The surface this binder covered was made mostly of loops, where a patch of leucine and phenylalanine side chains lay among acidic residues and prolines. It belonged to our target, a DUF4352 domain-containing protein from Jiangella.

The target sequence was: MSHGWWRRNRLALPAMVLALGALAWPASEPAREQWWPNGEHVVHSPGADGWAAVDGIELRLAEFGPAEAPGPDDPLPAGHTVWRAEIEGTPATQSVDCDTELEDTEGSRYGDDSRHLPLFDDDTFGLTCGGPEPGGVVYFMLPDDREPSAVRVRSIGTLPDYWLLPTG

We began with this 75-residue minibinder: SDDYDLDDDDEAFISMLIDIAEEYFRRYRGYYLDDDDLERLRRFLRRRYAVYKDYYGDDGPYHFGRAFMRYLRRQ

Structure prediction before any mutation:
Amino acid sequence: MSHGWWRRNRLALPAMVLALGALAWPASEPAREQWWPNGEHVVHSPGADGWAAVDGIELRLAEFGPAEAPGPDDPLPAGHTVWRAEIEGTPATQSVDCDTELEDTEGSRYGDDSRHLPLFDDDTFGLTCGGPEPGGVVYFMLPDDREPSAVRVRSIGTLPDYWLLPTG
Amino acid sequence: SDDYDLDDDDEAFISMLIDIAEEYFRRYRGYYLDDDDLERLRRFLRRRYAVYKDYYGDDGPYHFGRAFMRYLRRQ
């Protein structure tokens, strides 16, 4: 009888599901992004003052340029350049979890790279979208033969709307 | 300076975040935070959390916790 099997295994099955879920959550991040196939469709570009807004959260690319690799123990891969983007924001009650990508002039995109940054430093906390201390500094690694075009800021909570902050 | 307006409940919340960070680095990065790392982490958390507490009041732990979890996931 199938319900007898259930009684013998009632704790093992839920525990196994929870254990598999706990192990799969970090590994599922790329797949979860694939489940948003209409991701970034509504662009919000800066106005004349340089500010772009999504859902009342204002961001501006305050500084952008090549930089030294920020981590002393993490050598730059050969043939790559580090680019530093300083993004400012205005305080807002709403805050969203946001991610950044740098887009080059050929349309390739590069995620921000914080795994090589000094730990627990205000200058490496990354971008905060909204809240009391918005903005931040993010770093990208690009091949030497690529030229940046824009910093893209996105949040799952605001899709399909996103910030596009041109570098030039 | 450690002159932030944090009570015992705030410090317990910060200690919980430190425990989460220790587990994150050990599990996902194979890295053990030493005493200097932990001292820097606590100072880092106290400063930033104090701003969120002042801005959000009782919702401070919720908003700051989300921001810190996002930071950790990038490490």

All the structures and outcomes here were computed, and none was confirmed by experiment.

In the starting model, binder F25, L33, L41, F44 and Y71 gathered around target F120. Binder R47, R48 and R74 formed salt bridges, while V51, Y52, Y55 and Y56 on helix 2 lay against target P132.

## Mutant 1: R29E

Adding R29E to the binder was predicted to make little difference to binding. On helix 1, R29 had only grazed target R115, and glutamate found no steady partner. Binder R74 lost its salt bridge to target D112 at no evident cost. The starting design remained the running best.

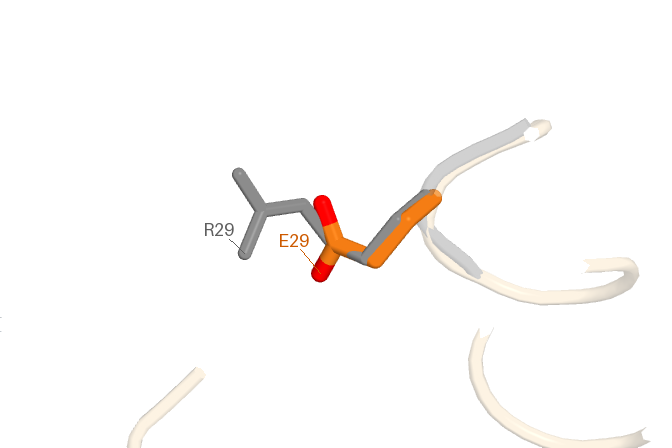
R29E is shown with no target residue near enough to draw; in the close-ups, old side chains are gray, new ones orange and target residues blue. Each close-up shows one of several predicted models, with close polar atoms joined by dashes; a bond that most other predictions lack is treated as absent in the text.

## Mutant 2: Y28L

With Y28L in place, modelled binding was about the same as for the running best. Leucine kept this helix 1 position against target P26 and also reached L23, while binder R70 gained a salt bridge to target D99. The extra contacts brought no clear benefit, so Y28 stayed.

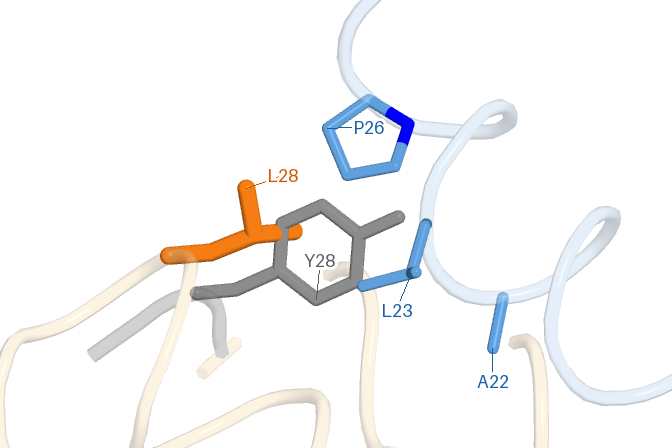
Y28L is shown beside target A22, L23 and P26.

## Mutant 3: R29D/R66A

The R29D/R66A mutant's affinity was estimated to be close to that of the running best. Binder R29 and, on helix 3, R66 had merely brushed target R115 and D97, respectively. Neither replacement made a lasting contact, which suggested that both touches were dispensable. The pair was not kept.

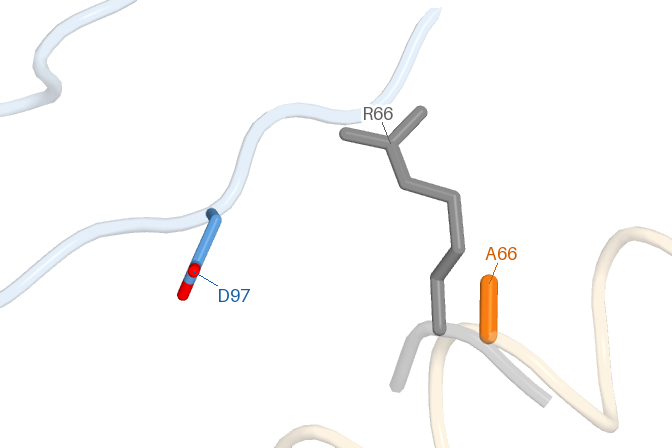
R66A is shown with target D97.

## Mutant 4: R40I/Y71W

Here's what R40I/Y71W did to this binder: it lowered predicted affinity. R40 on helix 2 had hydrogen-bonded to the backbone of target L119. Y71 on helix 3 had bonded to the backbone of target F120 and nestled against F120 and F125. The mutant could not be placed reliably on the target, so its contacts offered no explanation, and neither substitution could be blamed alone. Both were dropped.

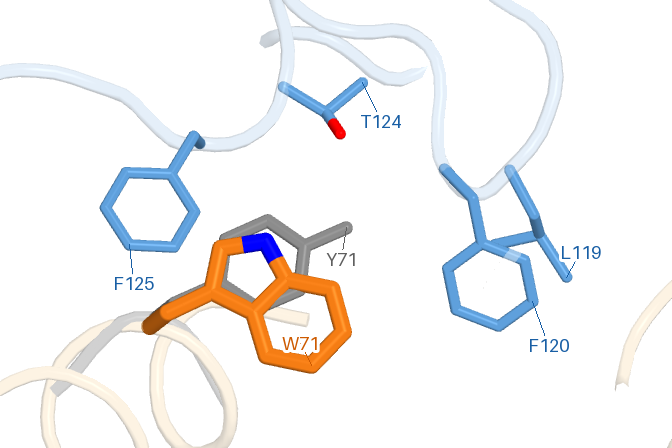
Y71W is shown with target L119, F120, T124 and F125.

## Mutant 5: Y55A

Adding Y55A was expected to leave binding much as it was. The helix 2 tyrosine had touched target A92, T93 and P132 and hydrogen-bonded to the backbone of the first two. Alanine retained only P132, while binder Y71 picked up target T124. The ring seemed unnecessary, but the running best was unchanged.

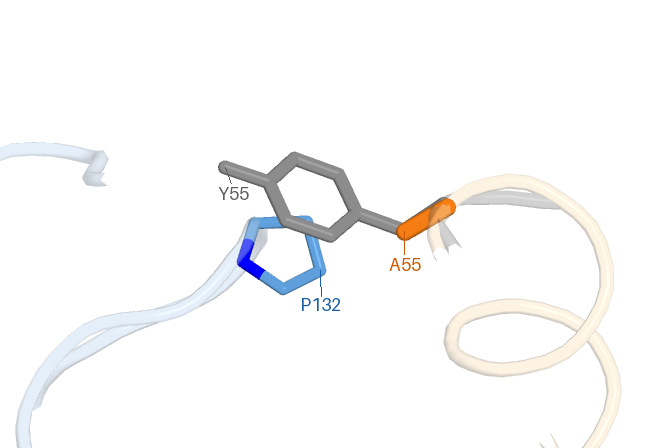
Y55A is shown next to target P132.

## Mutant 6: R70H

With R70H in place, predicted binding was stronger than for the running best. On helix 3, arginine had rested against target D97 and hydrogen-bonded to the backbone of L127. Histidine kept the D97 contact and bonded instead to the target's C98 backbone and to D99, on a strand. Its compact ring, which can both donate and accept hydrogen bonds, plausibly suited this polar spot better. R70H was carried forward.

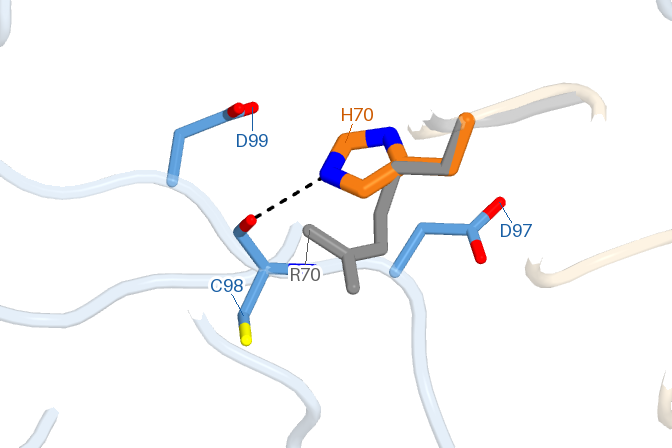
R70H is shown with target D97, C98 and D99.

## Mutant 7: L33R

The L33R mutant's affinity was estimated to be far lower than that of the running best. From a binder loop, leucine had leaned on target F120. Arginine lay against target L119 instead, and the binder shifted, rearranging contacts along helix 2. A charged group was probably a poor replacement for hydrocarbon beside that aromatic ring. L33 stayed.

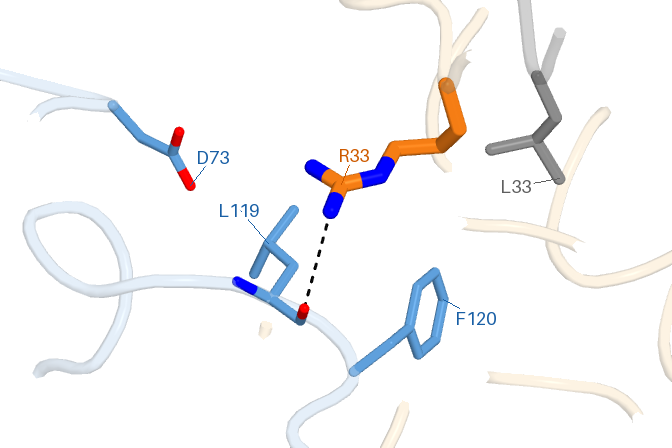
L33R is shown with target D73, L119 and F120.

## Mutant 8: L17V/R66W

As for L17V/R66W, it lowered computed affinity. On helix 1, valine gave up a faint touch on target L18. Binder R66, which in the running best formed a salt bridge with target D97, became a tryptophan lying against target L18. Binder H70 also lost its hydrogen bonds to target C98 and D99. These polar losses may have outweighed the new packing, though the two substitutions were not separated. Neither was kept.

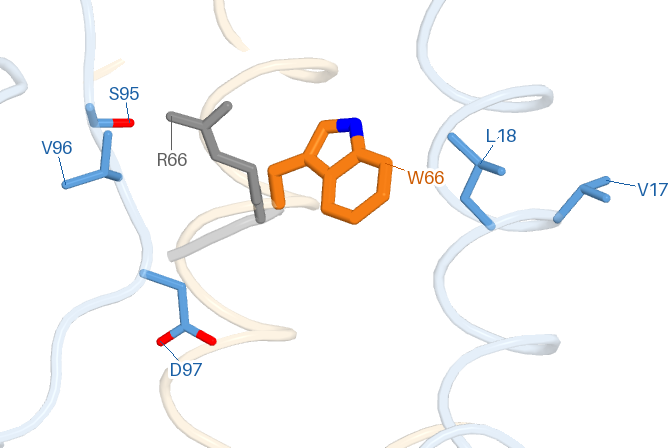
R66W is shown with target V17, L18, S95, V96 and D97.

## Mutant 9: V51E

Adding V51E was predicted to make binding much weaker. Valine on helix 2 had sat against target P132 and E133. Glutamate lost the proline and brought its negative charge close to that of E133, and the binder moved. Lost packing and repulsion probably both contributed, and the substitution was set aside.

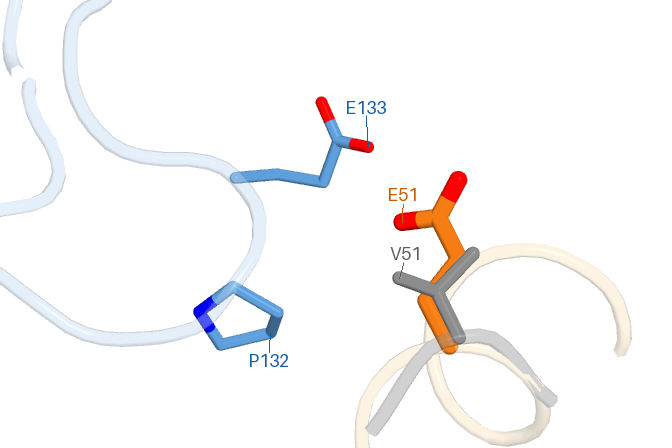
V51E is shown beside target P132 and E133.

## Mutant 10: V51F

With V51F in place, modelled binding was far weaker than for the running best. Phenylalanine touched target E133 but, like glutamate, lost P132. Charge alone therefore could not explain this position, which seemed to need a small nonpolar side chain fitted to the proline. V51 stayed.

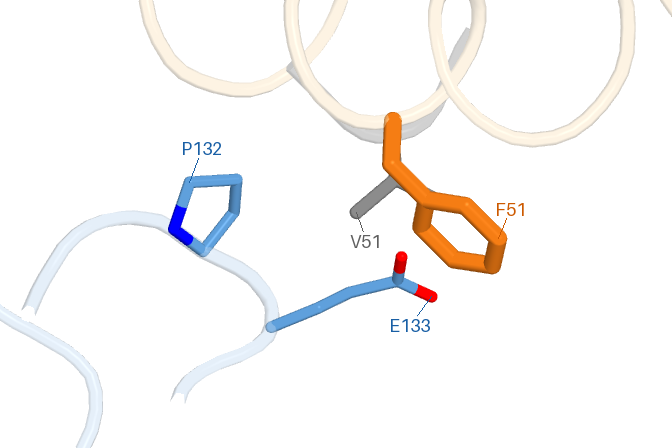
V51F is shown beside target P132 and E133.

## Mutant 11: Y55E

The Y55E mutant's affinity was estimated to be lower than that of the running best. Glutamate kept target P132 but lost A92, and binder Y56 no longer lay against target T93. A new salt bridge from binder D58 to target R10 did not compensate. Since alanine had been tolerated earlier, the added charge was a likelier cause than the missing ring. Y55 was retained.

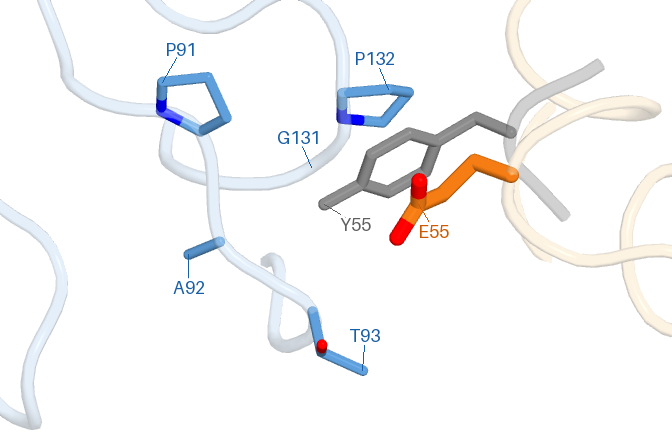
Y55E is shown with target P91, A92, T93, G131 and P132.

## Mutant 12: F44M

Here's what F44M did: it raised predicted affinity. On helix 2, phenylalanine had contacted target F120, D121 and F125. Methionine held both aromatic partners and traded D121 for D122, while binder D37 came to rest on target F120. A flexible hydrophobic chain may have settled against those rings more easily than a rigid one. F44M joined R70H in the running best.

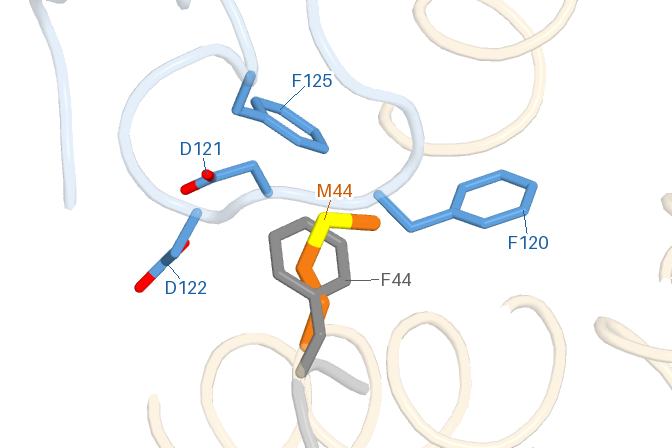
F44M is shown with target F120, D121, D122 and F125.

## Mutant 13: D5G

Adding D5G was expected to leave binding essentially unchanged. Neither aspartate nor glycine at this binder loop position made steady contact with the target, and a new touch between binder M69 and target A22 brought no evident gain. D5 stayed.

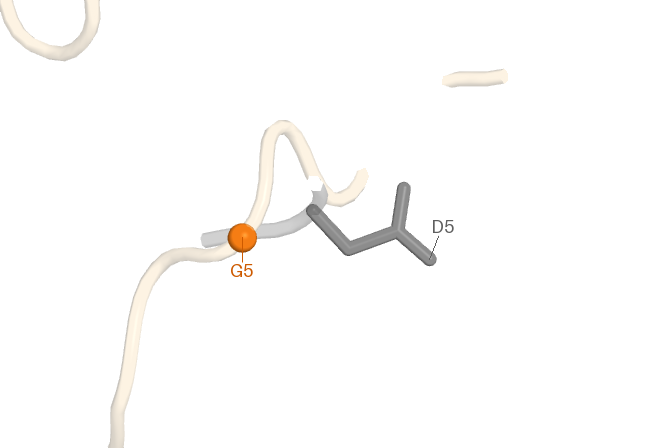
D5G is shown with no target residue close enough to draw.

## Mutant 14: R47A/R73M

With R47A/R73M in place, computed binding was far weaker than for the running best. On helix 2, alanine erased the salt bridges from R47 to target D122 and E133. On helix 3, methionine kept R73's contact with target W25 and added A22, but lost the bridge to D97. Binder R48 also lost its bridge to target D122, and binder Y71 its hydrogen bond to target F120. Stripping away charge pairs was the likely cause, though each substitution's share was unknown. Both arginines stayed.

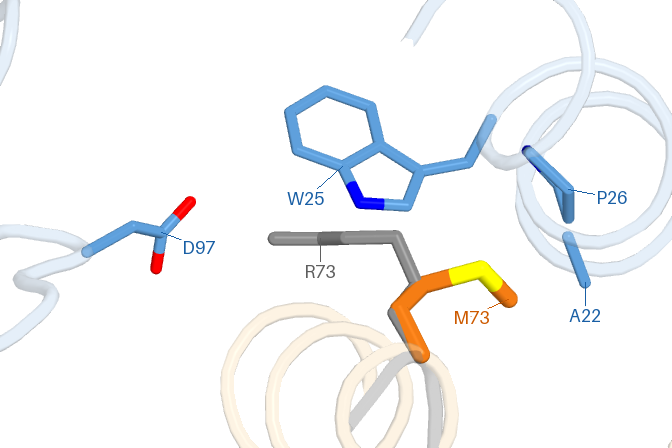
R73M is shown with target A22, W25, P26 and D97.

## Mutant 15: A67V/Q75R

The A67V/Q75R mutant's affinity was estimated to be higher than that of the running best. Alanine on helix 3 had scarcely reached target F125, whereas valine pressed against it. At the binder's C-terminus, arginine kept glutamine's contact with target L119, added S114, and hydrogen-bonded to the backbone of S114, T124 and F125. Binder R74 also gained a salt bridge to target D99. Closer packing, new polar bonds or both could have been responsible, and the pair was carried forward together.

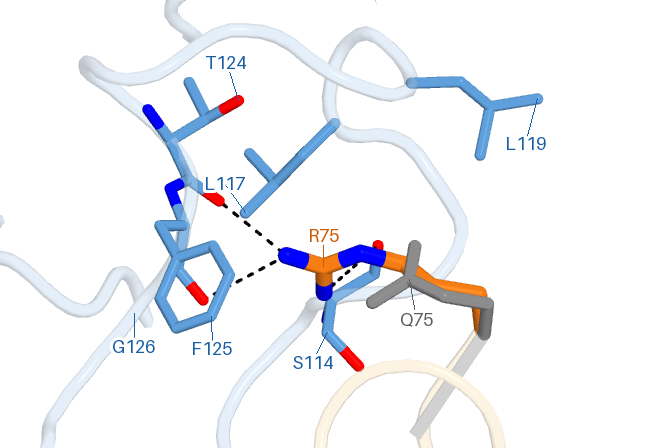
Q75R is shown with target S114, L117, L119, T124, F125 and G126.

## Mutant 16: M44F

Returning to phenylalanine with M44F lowered predicted affinity. The ring still met target F120 and F125 but again touched D121 in place of D122. Binder D37 left target F120, and binder R47 and R48 each lost part of their hold on target D122. This supported the idea that methionine let its neighbours fit better, and M44 stayed.

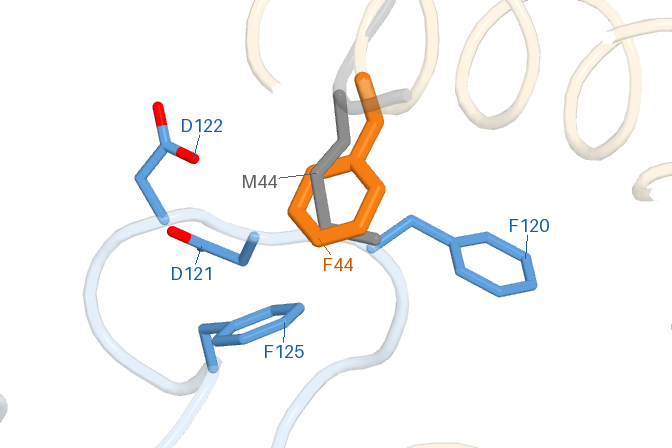
M44F is shown with target F120, D121, D122 and F125.

## What this target favored

The best design overall carried F44M/A67V/R70H/Q75R. Its interface was modelled with confidence, and it was predicted to bind far better than the start.

Its sequence was: SDDYDLDDDDEAFISMLIDIAEEYFRRYRGYYLDDDDLERLRRMLRRRYAVYKDYYGDDGPYHFGRVFMHYLRRR

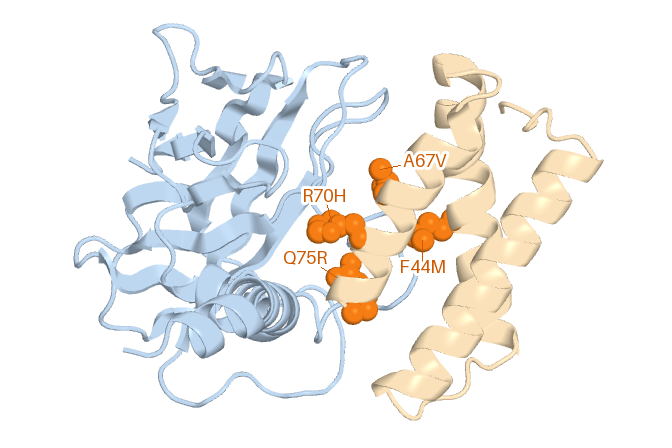
The whole final complex is shown with the target pale blue, the binder pale orange and the side chains that differ from the start as orange spheres.

The predictions favored a hydrophobic cover over target L119, F120 and F125, supplied by binder F25, L33, L41, M44, V67 and Y71, with methionine preferred to phenylalanine at 44. Target P132 was best met by the small V51, backed by neighbouring tyrosines. Around these sites, the favored design set binder R47 and R48 against target D122 and E133, and binder R73 and R74 against target D97, D99 and D112. Histidine at binder position 70 and arginine at 75 supplied hydrogen bonds to the target backbone.

The substitutions tried at binder positions 5, 28 and 29 mattered little. What the predictions argued against was arginine at 33, bulk at 51, negative charge at 51 or 55, and giving up the arginines at 47 and 73 together.